# Minibinder variants against a Bacillales Asp23/Gls24 family protein

An isoleucine near the start of a helix, between a lysine-rich loop and the edge of a β-strand, marked the binding site on the target, an Asp23/Gls24 family envelope stress response protein from Bacillales.

Target sequence: MHNDHLDFETIQAASDIISAIVESSLEERKSVIPLKHERFTFFKRKEEPISITFRNTEVYLKIKLNIVKGKNILEETLRIQKEIKDEIVHLTGLKVKRVDLSVQKIISAGNALSEN

Starting 77-residue minibinder: SEELEKIEEEVIAAAKKALAEAKDPNYKDVMVSFRNPKTGNPTDYIMTLEGVEESAEMIAEAKLKLGMEVVITLAPQ

The two are predicted to dock like this:
């Protein structure tokens, strides 16, 4: 077994686990409104709010999300980056090289209720 | 403070400059990218010019008080 760093099944399993960790972490935060993710479709999924890339054993993560306007959304997003990185390392042992957050929309607290 | 106000003005001017370079005059979004100097992890915000104006103090504080790199570019489609 000369090449045991990454195989396709291992990458897919890790990606599924990482996606679940990220989704759970985002759902726990009142400051975050996750982008909709189609659960059932007869067609291909249109958008991926969580993008995971592996380079060797290192994880590169990009997350698209919406943030509810609050006191300091930059501090909140920096905290989200750190905590997601720490959770992935804790639960999987994989090194997380980069966590990029892309805030698609900043939603006022009143509008967050009405946009349903 | 005078330093914050100057940076706020520069941020707004940078957003206006980025939008002026857009090929489509109806395109109204910029991307404000913050990079942590310790880790290099970017955090990007897609905003209109109005959003930049509303967030100018936060952006200026990140640059001045946290030492973050801030880059404002035309948002991707």
């Amino acid at each position: 077994m000369h090449n045991d760093h990454l195989d396709f099944e291992t990458i897919q399993a890790a990606s599924d686990i990482i996606s679940a960790i990220v989704e759970s972490s985002l759902e726990e935060r009142k400051s975050v409104i996750p982008l909709k993710h189609e659960r059932f479709t007869f067609f291909k999924r249109k958008e991926e709010p969580i993008s995971i890339t592996f380079r060797n054993t290192e994880v590169y993560l990009k997350i698209k999300l919406n943030i509810v306007k609050g006191k300091n959304i930059l501090e909140e997003t920096l905290r989200i980056q750190k905590e997601i990185k720490d959770e992935i390392v804790h639960l999987t042992g994989l090194k997380v090289k980069r966590v990029d957050l892309s805030v698609q929309k900043i939603i006022s607290a009143g509008n967050a209720l009405s946009e349903n | 403070s005078e330093e914050l106000e100057k940076i706020e003005e520069e941020v707004i001017a940078a957003a206006k400059k980025a939008l002026a370079e857009a090929k489509d005059p109806n395109y109204k979004d910029v991307m404000v990218s913050f990079r942590n100097p310790k880790t290099g992890n970017p955090t990007d915000y897609i905003m209109t010019l109005e959003g930049v104006e509303e967030s100018a103090e936060m952006i200026a504080e990140a640059k001045l008080k946290l030492g973050m790199e801030v880059v404002i570019t035309l948002a991707p489609q």

Nothing was measured experimentally; all structures and binding effects were predicted by computation.

In the starting model, binder strand 2 paired with target L101 and V103, while binder F34, Y45, M58 and M68 covered the target helix bearing I73, L74, T77 and L78. Each trial modified the incumbent, the best design up to that point, and was compared with it.

## The target helix and its neighbouring strand

Trial 1, M58I in binder helix 2, was predicted to be harmful. Methionine had rested against target I73 and L74, whereas the variant could not be placed reliably. Isoleucine is also hydrophobic, so its shorter, branched shape may have been the problem.

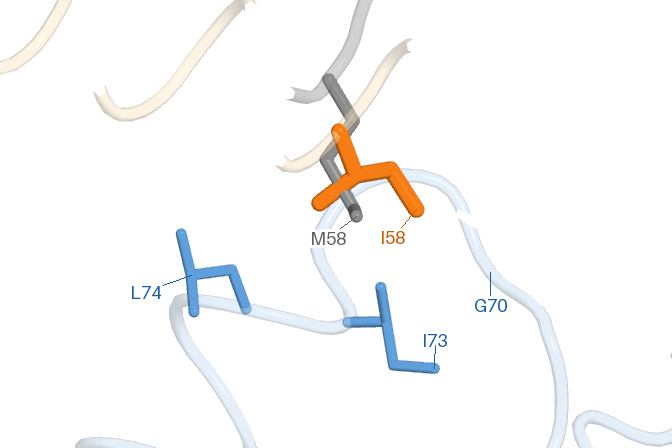
M58I beside target G70, I73 and L74, with the old side chain in gray, the new one in orange and target residues in blue. Only one of the repeated predictions is pictured each time, with dashes for its possible hydrogen bonds; the description keeps to bonds found in a majority of the models.

With D44G in binder strand 2, trial 2 was expected to give a weaker binder. Aspartate had formed backbone hydrogen bonds with target L101 and V103 and touched S102; with glycine, the binding mode was uncertain. Glycine can make the same bonds, but its flexibility probably destabilized the strand.

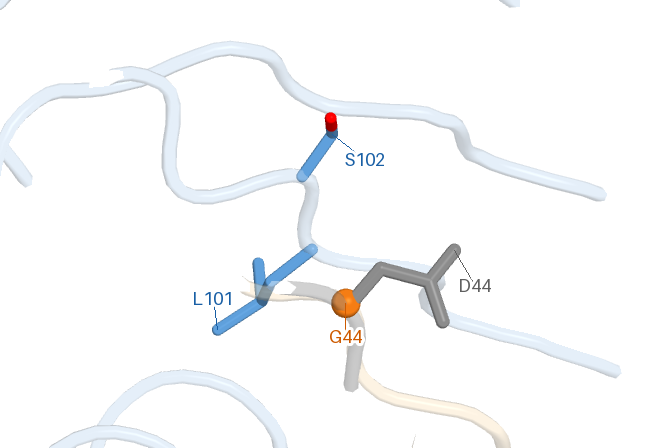
D44G with target L101 and S102.

Trial 3 made F34S in binder strand 1, and the modelled interface deteriorated. The ring had covered target L74, which a small polar serine would be unlikely to shield. No dependable complex emerged.

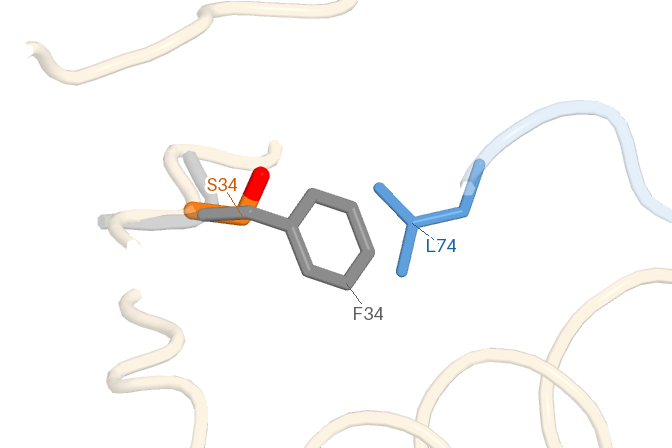
F34S near target L74, with the variant superimposed on the earlier design's pose.

Trial 4 combined F34Y with I46R, a pair predicted to be harmful. Binder F34 had contacted target L74, while I46, in strand 2, had bonded to the backbone of target V103 and leaned on Q104. Both changes added polarity, but the variant's placement was unresolved and neither could be blamed individually.

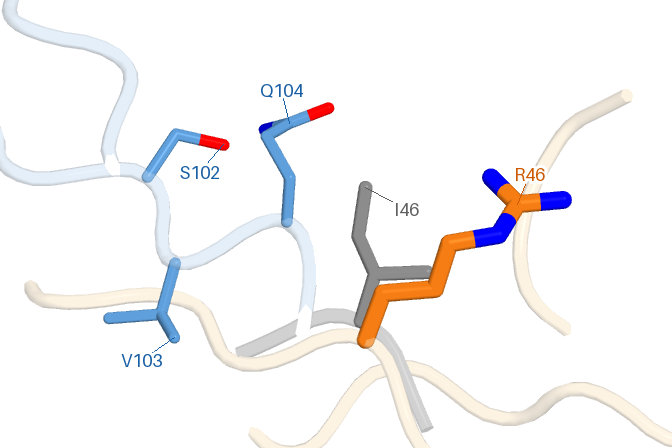
I46R with target S102, V103 and Q104.

Y45F and M58D together, in trial 5, also gave a binder expected to be weaker. Binder Y45, in strand 2, had sat among target I73, T77, V103 and I106, hydrogen bonding to T77 and the I73 backbone. The new contacts could not be determined. Putting a charge where M58 had met target I73 and L74 was plausibly costly, though this trial did not separate the changes. The starting design remained the incumbent.

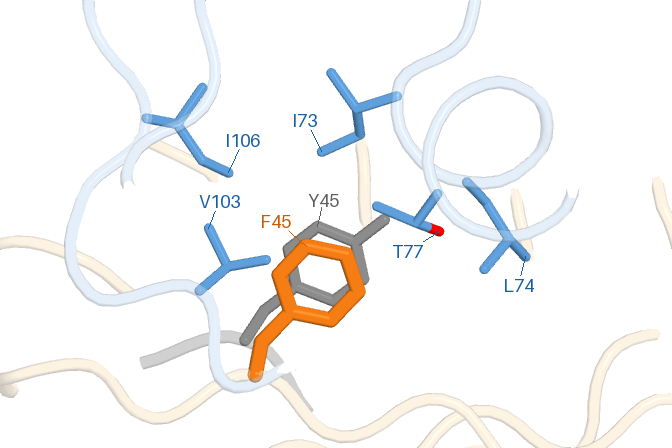
Y45F among target I73, L74, T77, V103 and I106.

## The target loop and the hydrophobic groove

In trial 6, S55Y in binder helix 2 improved the modelled interface greatly. Serine had made no lasting contact with the target. Tyrosine reached target I73 and I106 and hydrogen bonded to the backbone of G70, while binder M58 gained a contact with target N72. The larger side chain apparently bridged a gap, offering a ring to the hydrophobic surface and a hydroxyl to the loop. This variant became the incumbent.

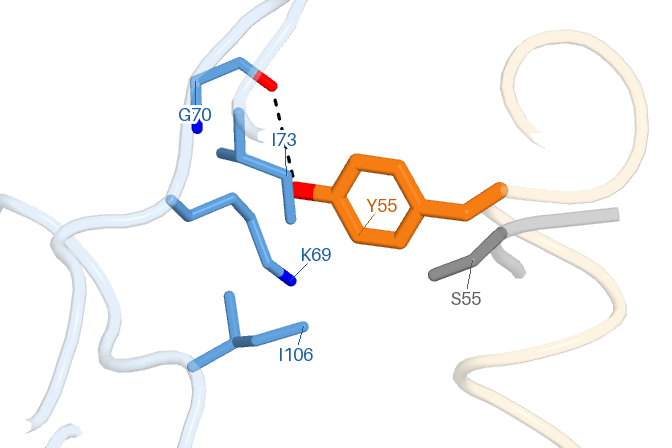
S55Y with target K69, G70, I73 and I106.

M47R in binder strand 2, trial 7, was predicted to be very harmful. Methionine had lain against target I106, and the arginine variant found no convincing position. A charged group was probably a poor partner for that hydrocarbon side chain.

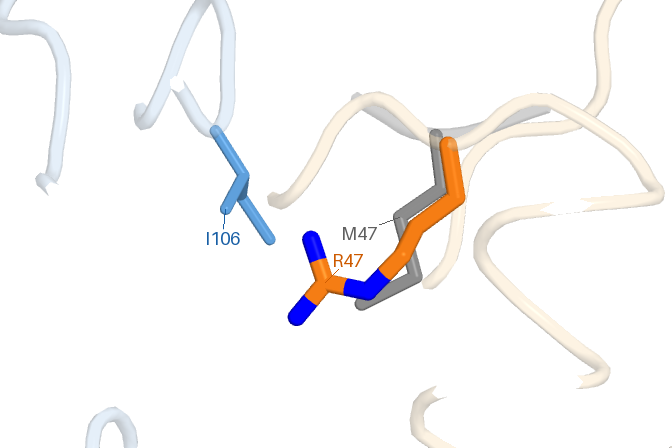
M47R next to target I106.

Trial 8 made Y45F alone, and the change was predicted to be helpful. The ring stayed against target I73, L74, T77 and V103, but lost both hydrogen bonds and its I106 contact; binder M68 also parted from target L78. Those losses did not explain the gain, although this largely nonpolar groove may have made a hydroxyl costly to bury. Y45F was carried forward. The result also cast suspicion on M58D in trial 5, albeit in a different background.

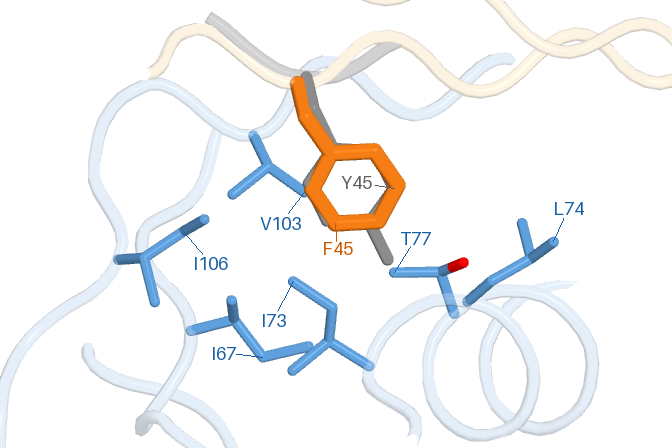
Y45F with target I67, I73, L74, T77, V103 and I106.

## The helix flank and the paired strands

Trial 9, L66K in binder helix 2, was predicted to be harmless but brought no gain. Leucine had lacked a regular target partner, whereas lysine formed a salt bridge with target E75. Exposed ion pairs compete with water, which may be why this one added so little. The incumbent stayed.

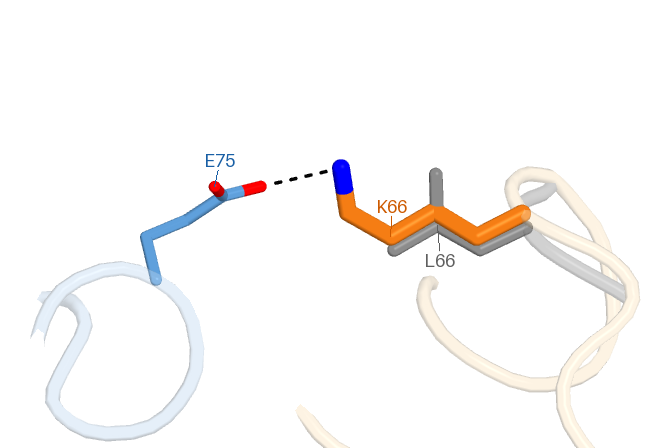
L66K and target E75.

D44T left the modelled interface essentially unchanged in trial 10 and was not kept. The backbone hydrogen bonds to target L101 and V103 persisted. Taken with D44G, this suggested that the position needed to hold a strand conformation but did not need a negative charge.

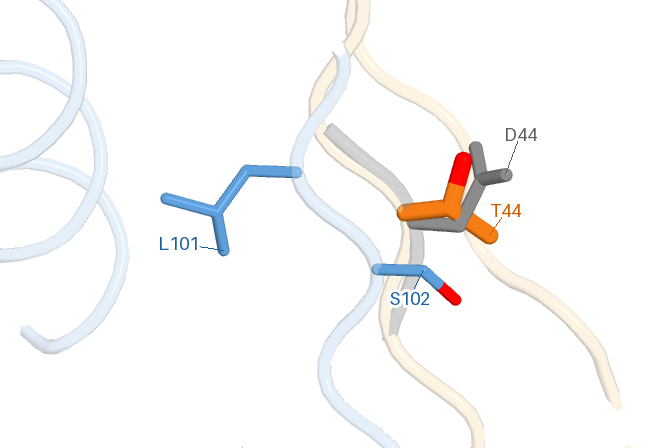
D44T alongside target L101 and S102.

## The surface around target G70 and I106

Trial 11, Y55F, was expected to produce a weaker binder. Phenylalanine touched target K69, I73 and I106 but could not hydrogen bond to G70. Binder M47 and M58 lost their respective contacts with target I106 and N72, although binder M68 regained target L78. Unlike the hydroxyl at binder position 45, this one seemed to be useful, perhaps by holding helix 2 against the target loop.

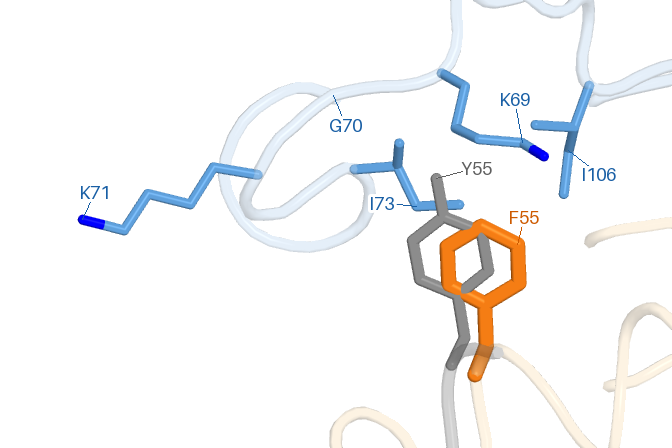
Y55F with target K69, G70, K71, I73 and I106.

When trial 12 paired F34I with Y55M, the modelled interface deteriorated sharply. The changes removed the ring over target L74 and the tyrosine that had engaged target G70 and I73, leaving no trustworthy arrangement of the two chains. Either loss could have contributed.

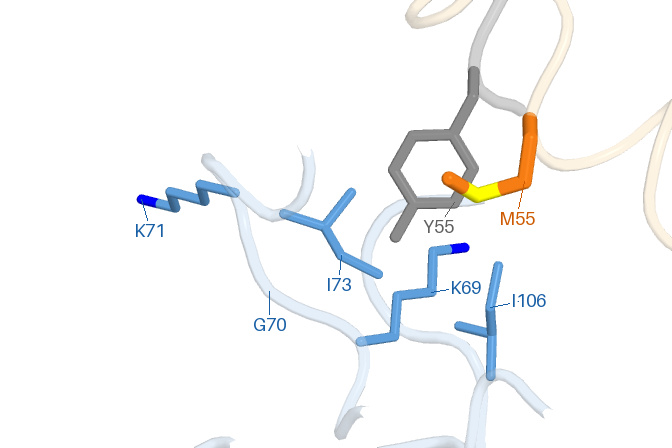
Y55M near target K69, G70, K71, I73 and I106.

Trial 13 introduced M47F, which was predicted to be harmful. Phenylalanine kept the contact with target I106, and binder D44 gained one with target S102, so the contacts offered no clear explanation. A rigid ring may have fitted less comfortably than flexible methionine.

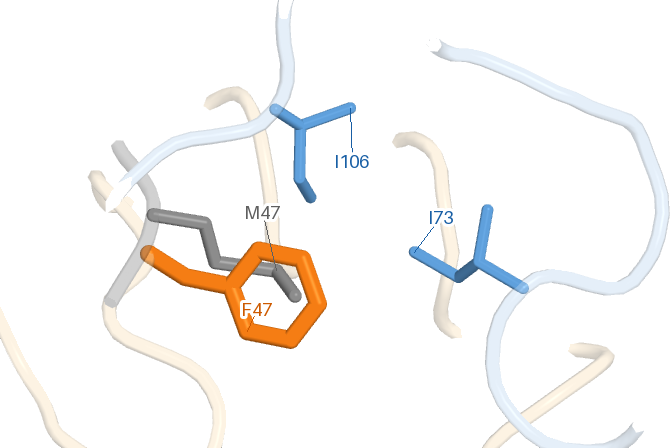
M47F with target I73 and I106.

E54K and Y55A, in trial 14, yielded what was expected to be a much weaker binder. In helix 2, binder E54 had formed a salt bridge with target K69, next to the tyrosine's contacts with target G70 and I73. The variant could not be positioned with confidence. Repulsion between lysines and loss of the tyrosine were both plausible causes, and their shares were unknown.

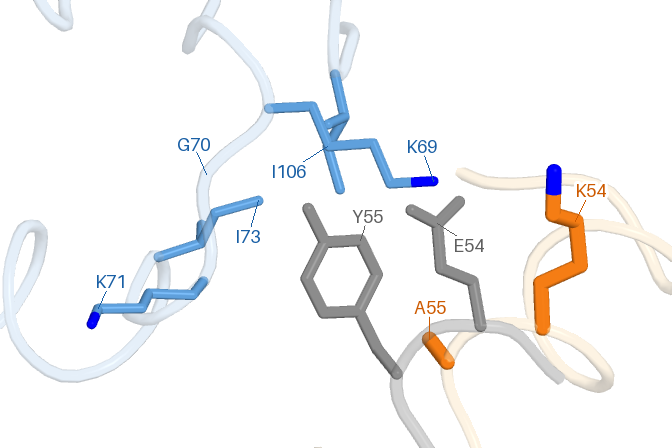
E54K and Y55A with target K69, G70, K71, I73 and I106.

## The strand edge and the adjoining helix

In trial 15, N41S in binder strand 2 was predicted to make little difference and was not adopted. Asparagine had hydrogen bonded to the backbone of target V99, while serine only grazed target Q81, R98, V99 and D100. That bond evidently contributed little in the model.

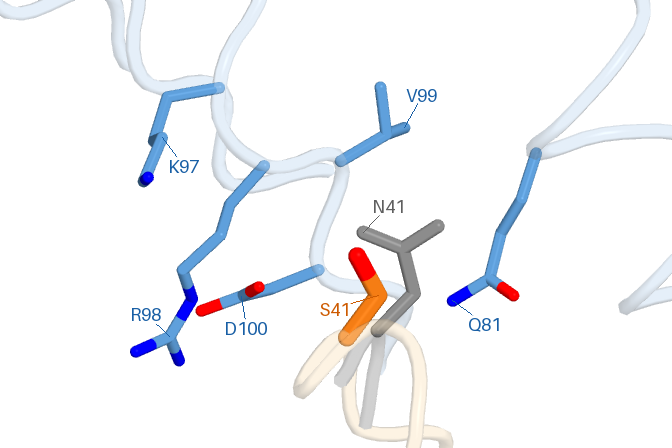
N41S among target Q81, K97, R98, V99 and D100.

Trial 16, M58H, was predicted to be severely harmful. Histidine made a hydrogen bond to the backbone of target K71 but gave up methionine's contacts with target N72, I73 and L74. As with the isoleucine and aspartate variants, the result fitted a preference for a long, flexible, nonpolar side chain.

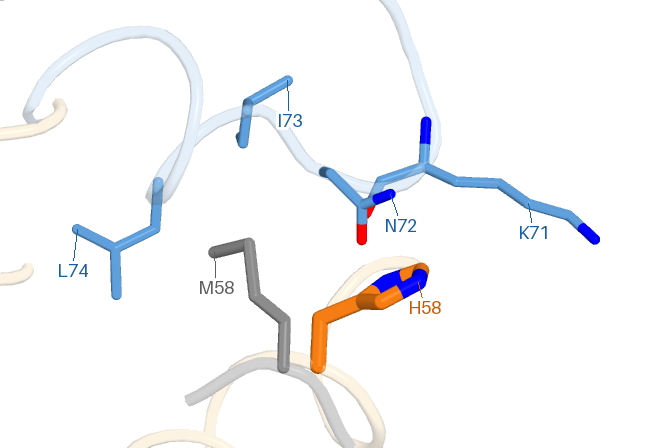
M58H with target K71, N72, I73 and L74.

Trial 17 made P42I and T43I in binder strand 2, and the modelled interface improved. Binder I42 kept the backbone hydrogen bonds to target Q81 and L101 and added one to D100, though it no longer rested against R98. Binder I43 kept threonine's contact with target T77 and traded a hydrogen bond to Q81 for packing against L78 and Q81. Nearby, the backbone of binder G40 bonded to target R98, and binder N41 met target Q81. Removing proline may have regularized the strand while I43 covered more of the helix, but neither change was tested alone. Both were kept.

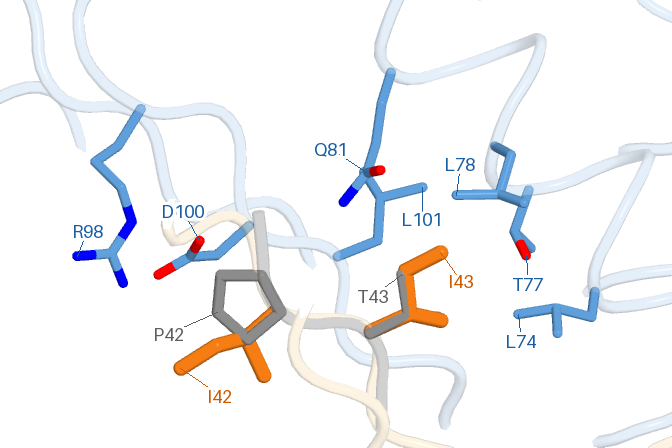
P42I and T43I with target L74, T77, L78, Q81, R98, D100 and L101.

## The whole interface

The best design carried P42I, T43I, Y45F and S55Y. It was expected to be a much stronger binder than the start, and its interface was modelled with confidence.

Final sequence: SEELEKIEEEVIAAAKKALAEAKDPNYKDVMVSFRNPKTGNIIDFIMTLEGVEEYAEMIAEAKLKLGMEVVITLAPQ

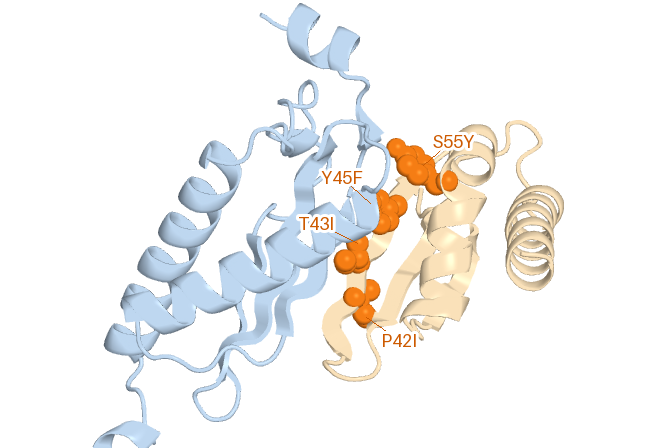
The final complex, with the target in pale blue, the binder in pale orange and side chains that differ from the start as orange spheres.

The predictions favored a binder strand paired with target L101 and V103 through the backbones of positions 42, 44 and 46, with isoleucines at 42 and 43 as a pair and either aspartate or threonine at 44. Over target I73, L74 and I106, they favored nonpolar binder side chains: phenylalanine at 34 and 45, and methionine at 47 and 58. At the target loop, they favored binder Y55, with both its ring and its hydroxyl, while the retained E54 faced target K69.

They argued against glycine at binder position 44, serine at 34, and charged, polar or less flexible replacements for the two methionines. A new polar contact was not enough in itself: a peripheral salt bridge brought no predicted gain, and a hydrogen bond did not make up for lost hydrophobic packing.